Scientist: The binder covers a surface of a STAS-like domain-containing protein where exposed hydrophobic side chains and charged groups line a helix and its neighboring loops.

The target sequence is: MIIFVKEITGPYCGEYTEGEKVYQVIASHLKNNDFLTLDFSGIDILSSSFFNGSLAKLFLDFPTDFLLNRLSIVGMKKIDRYVLNRVVREAKNIKEKVTTA

The starting minibinder, 79 residues long, is: QPITVNAKELYEVFATLVRRYYKRNGLGEVSEEFIRALFDEHKRENAGVETPEGLLDAVIDLIDSGGFLDFIRRVKGLQ

Here is the predicted structure of the unmutated complex.
């Protein structure tokens, strides 16, 4: 199914709490074993805070292979993909430290 | 997979981030000339940074830390 992120948050995703709204929608569908496409078209993202509350939190709470198999992302500009990659990399490093401690 | 930014893309991405910041924070419009001034000062403040990605990371960090408004004000004071 396709989830239009703009319909959840509006055109600006600068806040952690907007990210948490997106997290809750995605997590509910993942509990039902749904395959999801997130469409980021028309979104203007200014900071890492949105991604920390949304996609980074998913990588902390769900197995990576599970997410990669069920979740696809489209409609994201290169700068926003760059920011997302930074945030997700940091989240994976934190997860790895916790599991080895 | 790594996402890379070349030198040509760096200015355009920087300008996008500045315009988003102005709009998000209600700072009005920003001229292309002033965006160039911000970019030149950003490069000067980060002269040891040799990659486009490093300069991009530095401005993202500056925005995330809350220091970007002070940076803007400093550049205005140089004019």
């Amino acid at each position: 199914m396709i989830i239009f992120v703009k319909e959840i948050t509006g055109p600006y995703c600068g806040e952690y709490t907007e990210g948490e709204k997106v997290y809750q929608v995605i997590a509910s569908h993942l509990k039902n074993n749904d395959f999801l496409t997130l469409d980021f078209s028309g979104i203007d993202i200014l900071s890492s805070s949105f991604f920390n509350g949304s996609l980074a939190k998913l990588f902390l709470d769900f197995p990576t292979d599970f997410l990669l198999n069920r979740l696809s992302i489209v409609g994201m500009k290169k700068i926003d993909r760059y920011v997302l990659n930074r945030v997700v990399r940091e989240a994976k490093n934190i997860k790895e430290k916790v599991t080895t401690a | 997979q790594p996402i890379t930014v070349n030198a040509k893309e760096l200015y355009e991405v920087f300008a996008t981030l500045v315009r988003r910041y102005y709009k998000r924070n209600g700072l009005g419009e920003v001229s292309e000339e002033f965006i160039r001034a911000l970019f030149d000062e950003h490069k000067r403040e980060n002269a040891g940074v040799e990659t486009p990605e490093g300069l991009l990371d530095a401005v993202i960090d500056l925005i995330d830390s809350g220091g970007f408004l002070d940076f803007i004000r400093r550049v205005k004071g140089l004019q």

How do they meet?

Colleague: All the structures and outcomes here come from computation, not measurement. The binder's opening loop, helix 1 and helix 3 surround target I79 and Y82. Nearby, binder E9 pairs with target K78, binder R20 with target D44 and D80, and binder D57 and D61 with target R86. Each trial makes replacements in the best binder so far, the template, and is compared with it.

Scientist: What does Q1→N + R20→Q + R24→K do?

Colleague: It scores below the template. In helix 1, Q20 keeps only a hydrogen bond to target D80, where arginine also reaches D44, I45 and L46. K24 trades a salt bridge with target E15 for contacts with G14 and I45, while position 1 grazes target N85 either way. Lost charge pairing may explain the decline.

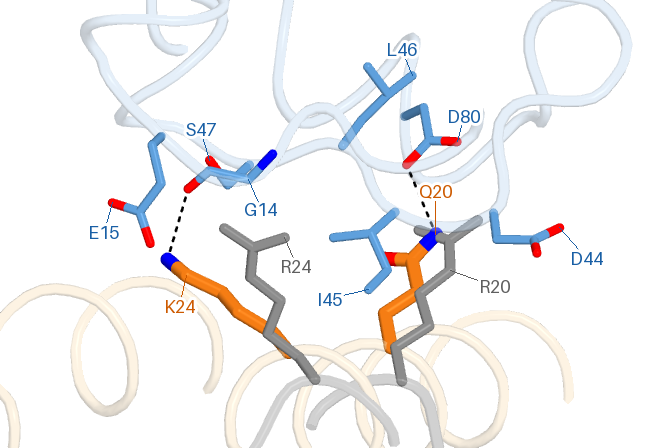
R20→Q + R24→K, with old side chains gray, new ones orange, and target residues including E15, D44 and D80 blue. These views use one predicted model apiece and draw its polar contacts as dashes; the text goes by what most predictions agree on, which may be fewer bonds.

Scientist: And K23→L + L56→F, in helices 1 and 3?

Colleague: The pair is predicted to destabilize the complex greatly. In the template, K23 hydrogen-bonds to target Y12, and L56 rests against target I79 and Y82. Leucine cannot make that bond, and phenylalanine may crowd the site, but the variant has no reliable placement to confirm this.

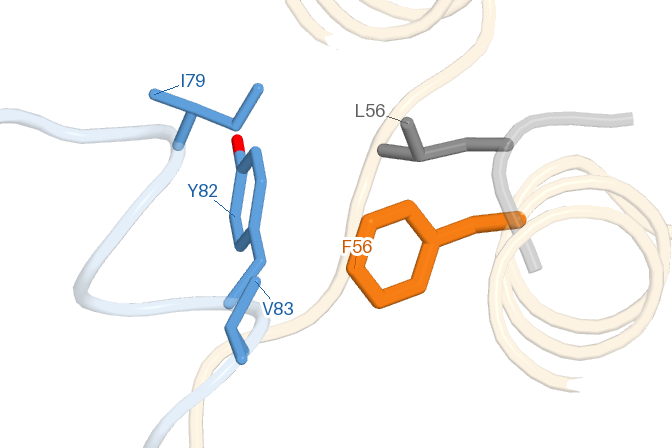
L56→F beside target I79, Y82 and V83.

Scientist: How about E9→F + Y21→Q + D57→Y?

Colleague: That is computed to be strongly unfavorable. It removes the acids that pair with target K78 and R86, whereas binder Y21 only brushes target L46. The new contacts are uncertain, though neutral aromatic rings cannot replace salt bridges.

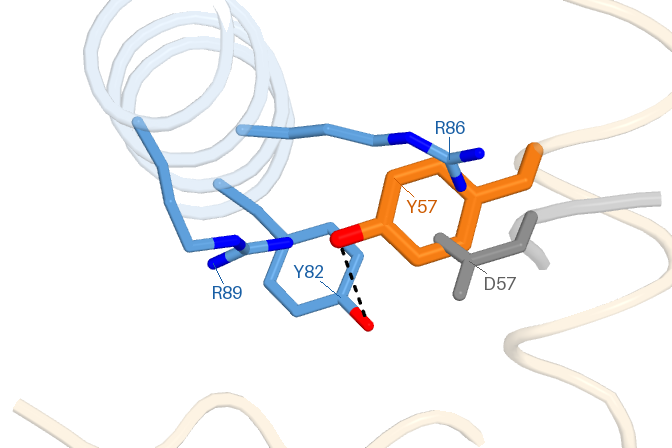
D57→Y with target Y82, R86 and R89.

Scientist: What comes of R20→F + L56→Q + I60→L?

Colleague: It scores far below the template, with no dependable bound arrangement. Position 20 loses the charge that complements target D44 and D80. In helix 3, a polar group replaces the leucine against target I79, and branching changes beside target Y82 and R86. Any of these could contribute.

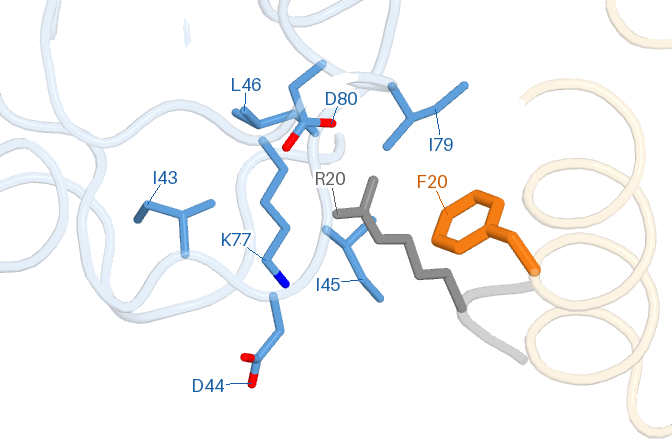
R20→F near target D44, L46, K77 and D80.

Scientist: And I3→W + D57→Y + I60→D?

Colleague: A large destabilization is predicted. Binder I3, in the opening loop, lies against target K78, R81 and Y82, where tryptophan may be too bulky. Y57 cannot keep the salt bridge to target R86, and D60 puts a charge at a hydrophobic contact with target Y82. The variant's own geometry is unresolved.

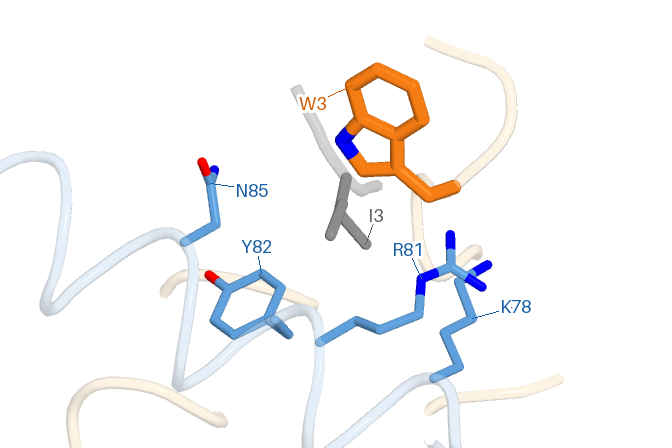
I3→W laid onto the template's pose, beside target K78, R81, Y82 and N85.

Scientist: What about E9→Q + R24→G, both in helix 1?

Colleague: This trial is computed to be unfavorable. Q9 still reaches target K78, but through a hydrogen bond instead of a salt bridge. G24 gives up target E15 and L46 and only skims I45. Both replacements remove charge pairs, so their costs cannot be separated.

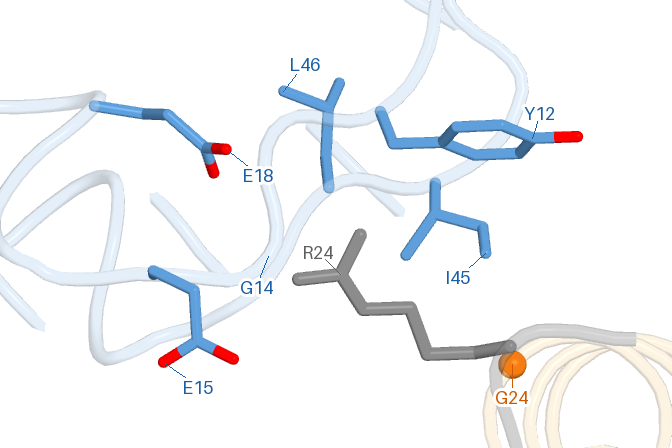
R24→G with target E15, I45 and L46.

Scientist: How does E9→A + K23→L fare?

Colleague: It scores far below the template. These helix 1 replacements remove the groups that bond to target K78 and Y12. That may loosen both contact sites at once, although the variant cannot be placed with confidence.

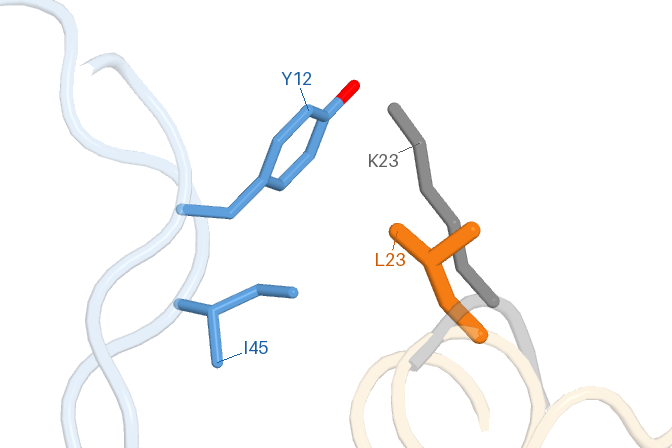
K23→L next to target Y12 and I45.

Scientist: And L17→Y + D57→P?

Colleague: Together they are predicted to destabilize the complex severely, leaving its structure uncertain. In helix 1, L17 meets target I79, and tyrosine needs more room. Proline cannot reproduce the side-chain bonds from binder D57 to target Y82 and R86, and may also distort helix 3.

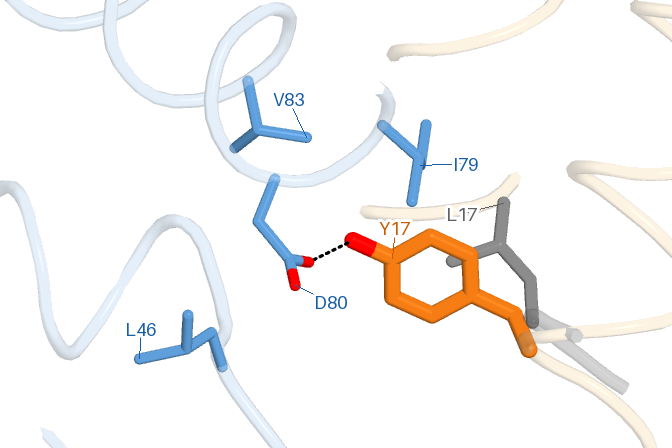
L17→Y among target L46, I79, D80 and V83.

Scientist: What does V5→F + R24→G do?

Colleague: It scores far above the template and takes its place. In the opening loop, valine touches target Y82, while phenylalanine reaches K78 as well, plausibly covering more nonpolar surface. G24 again loses target E15 and L46, so those contacts are dispensable in this setting. Neither replacement appears alone, and the gain belongs to the pair.

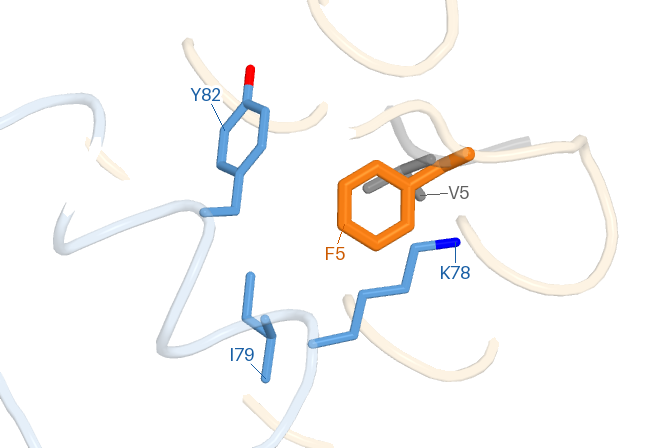
V5→F beside target K78, I79 and Y82.

Scientist: On that template, what about L17→F + K23→V + D57→W?

Colleague: The set is computed to be very unfavorable. Binder K23 now pairs with target D44, which valine cannot do. W57 removes the acid facing target R86, and F17 adds bulk by target I79. Lost pairing and crowding are plausible causes, but the new contacts cannot be read reliably.

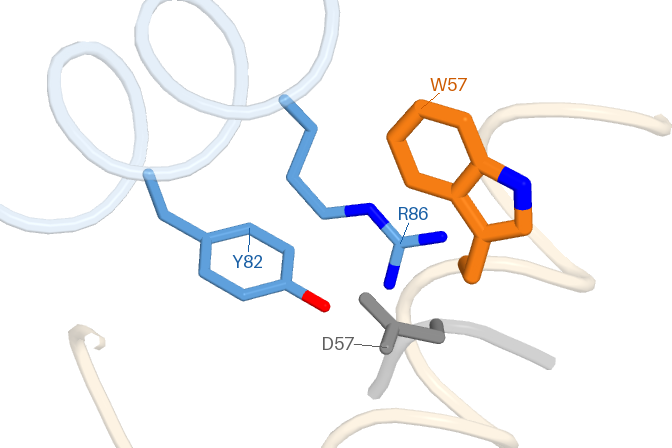
D57→W with target Y82 and R86.

Scientist: And F5→Q + K23→M?

Colleague: That scores far below the template. Q5 has no lasting hold on the target, and M23 exchanges target Y12 and D44 for I45. Binder I3 also loses target R81, while binder T4 and E9 lose their bonds to target K78. This suggests that the ring at position 5 helps seat the surrounding loop.

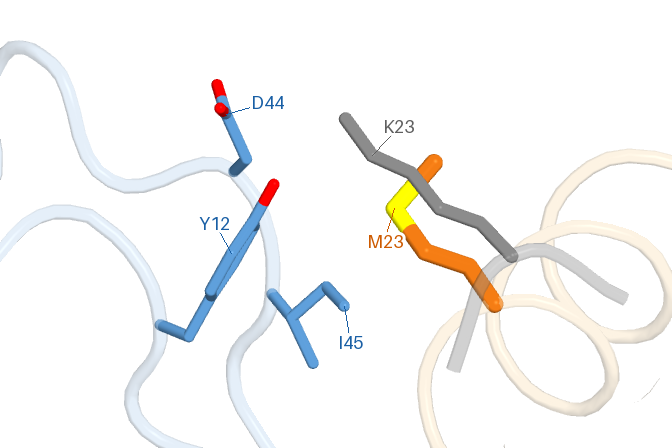
K23→M near target Y12, D44 and I45.

Scientist: What happens with F5→S + R20→K + I60→A?

Colleague: It is predicted to be strongly destabilizing, and no trustworthy pose emerges. Serine and alanine are much smaller than the side chains that flank target Y82, so they probably leave gaps. K20 keeps the charge facing target D80, but lacks arginine's reach and hydrogen-bonding geometry.

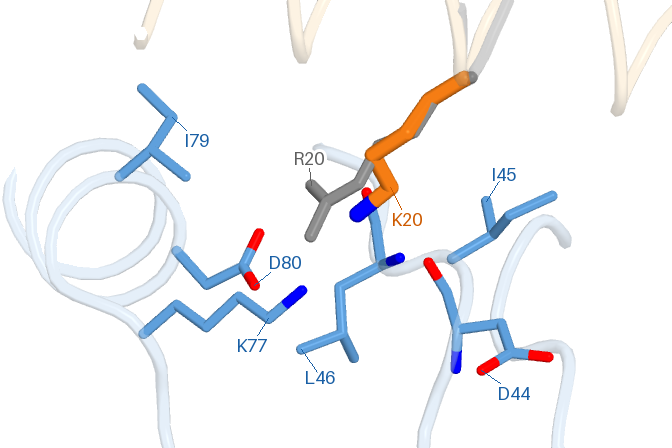
R20→K laid onto the template's pose, near target D44, K77 and D80.

Scientist: How about V13→S + E50→K?

Colleague: This is computed to be favorable, and both enter the template. In helix 1, S13 touches target I79 as valine does, while loop position 50 has no persistent target contact either way. Binder F5, E9 and I60 gain packing against target I79, K78 and V83, respectively, and binder L56 loses target Y82. The interface may settle differently, but the replaced residues' own contacts do not explain the gain.

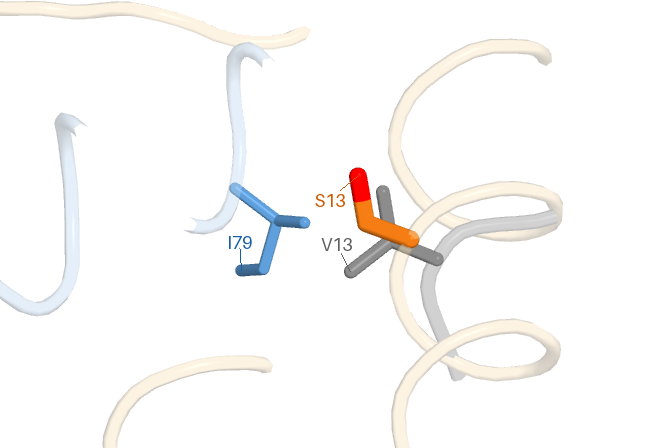
V13→S beside target I79.

Scientist: And F5→P + K23→Q + D57→S?

Colleague: The variant scores far below the template. It removes the ring lying across target K78, I79 and Y82, along with the charges that pair with target D44 and R86. Several anchors probably go together, and what replaces them is unclear.

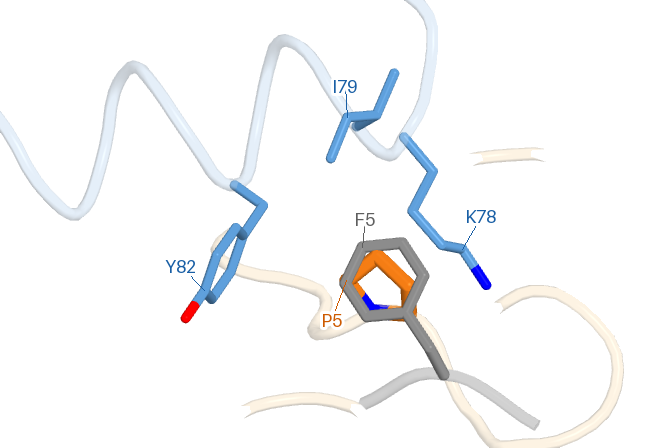
F5→P with target K78, I79 and Y82.

Scientist: What of I60→H + D61→Y, in helix 3?

Colleague: They are computed to be highly unfavorable. Isoleucine contacts target Y82, V83 and R86, whereas histidine keeps only V83. Y61 loses the salt bridge to target R86 without finding a steady partner. Binder K23 also slips off target Y12, and binder E53 loses its backbone hydrogen bond to target Y82. An aliphatic side chain beside an acid seems to suit this patch better.

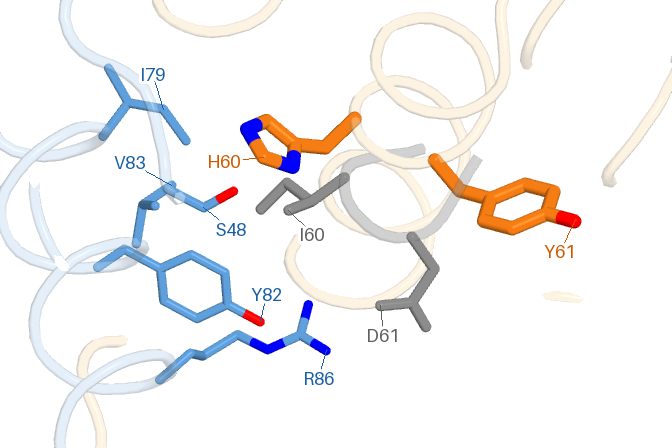
I60→H + D61→Y near target Y82, V83 and R86.

Scientist: What does Q1→S + V49→A + L62→A do?

Colleague: It is predicted to stabilize the complex, and all three join the template. Positions 1 and 49 lie in loops and 62 in helix 3, and none holds a steady target contact before or after. Binder E53 loses its backbone hydrogen bond to target Y82. The contacts leave this improvement unexplained.

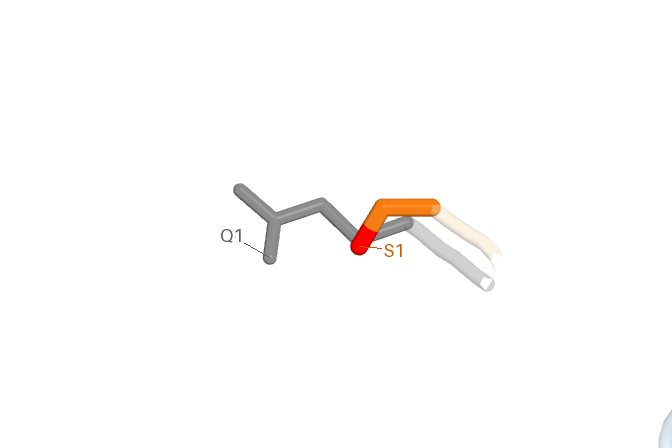
Q1→S, with no target residue close enough to be drawn.

Scientist: And T16→W + G24→F + D64→Q?

Colleague: That scores below the template. In helix 1, W16 turns glancing contacts with target K77 and I79 into packing, and F24 does likewise at target I45. Q64, in helix 3, keeps a hydrogen bond to target S48. Binder R20 gains one to the backbone of target L46 and is no longer close to the like charge of target K77. These contacts do not account for the decline, so a fuller interface need not score better.

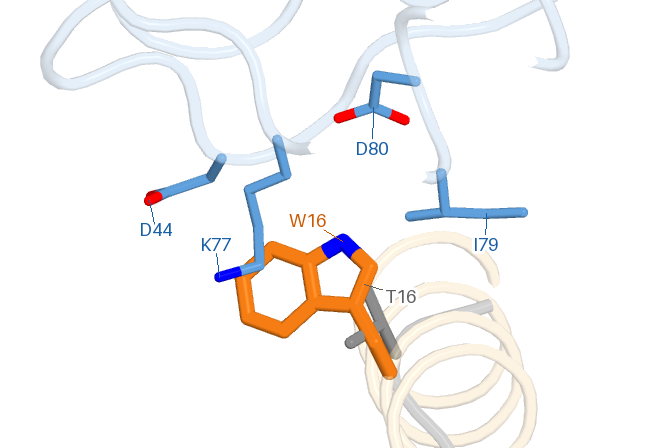
T16→W among target D44, K77, I79 and D80.

Scientist: How does F5→L + K23→H + D57→Q fare?

Colleague: It is predicted to destabilize the complex greatly, with no clear binding geometry. Leucine stays hydrophobic but offers less surface to target K78, I79 and Y82. Glutamine and a mostly neutral histidine can hydrogen-bond, yet are probably poor substitutes for the charges facing target R86 and D44.

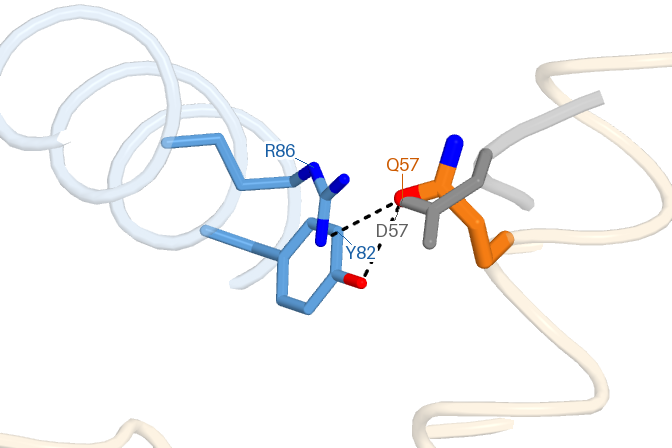
D57→Q beside target Y82 and R86.

Scientist: And F5→M + R20→N?

Colleague: The pair is computed to be strongly unfavorable. Flexible M5 holds none of the ring's contacts steadily. Short, neutral N20 only grazes target D44, I45 and D80, losing arginine's backbone hydrogen bond to D44 and salt bridge to D80. Binder T16 gains packing against target I79, apparently too little to compensate.

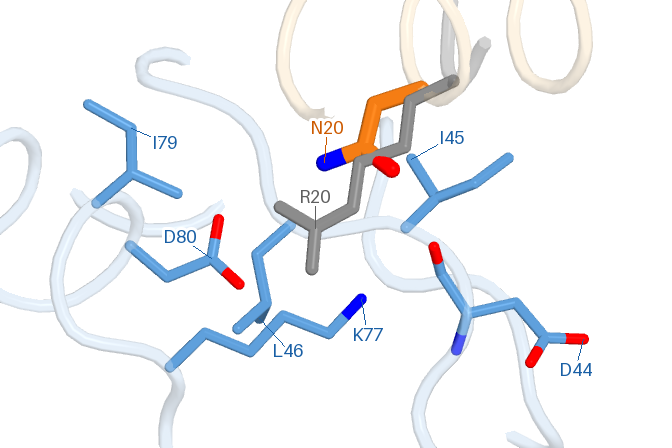
R20→N near target D44, I45 and D80.

Scientist: Which design is best overall?

Colleague: The template carrying Q1→S + V5→F + V13→S + R24→G + V49→A + E50→K + L62→A. It scores far above the start, and its interface is predicted with confidence.

Its sequence is: SPITFNAKELYESFATLVRRYYKGNGLGEVSEEFIRALFDEHKRENAGAKTPEGLLDAVIDAIDSGGFLDFIRRVKGLQ

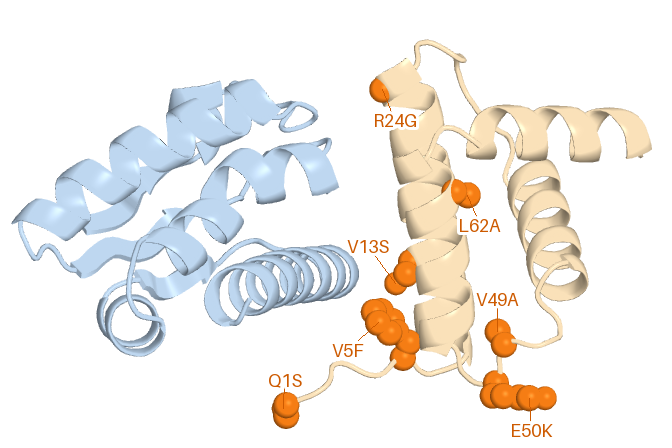
The final complex, with the target pale blue, the binder pale orange and side chains that differ from the start as orange spheres.

Scientist: So what does this target want from a binder?

Colleague: The predictions favor a hydrophobic center around target I79, Y82 and V83, supplied by phenylalanine at binder position 5 and aliphatic side chains at 3, 17, 56 and 60. Around it they favor complementary charges: binder E9 for target K78, binder R20 and K23 for target D80 and D44, and binder D57 and D61 for target R86. Small residues are accommodated at binder positions 13 and 24.

Because the replacements come in groups, each preference is an inference. Still, the predictions disfavor combinations that remove the ring at position 5, put bulky or polar groups in place of those aliphatic side chains, or neutralize the charges around that center.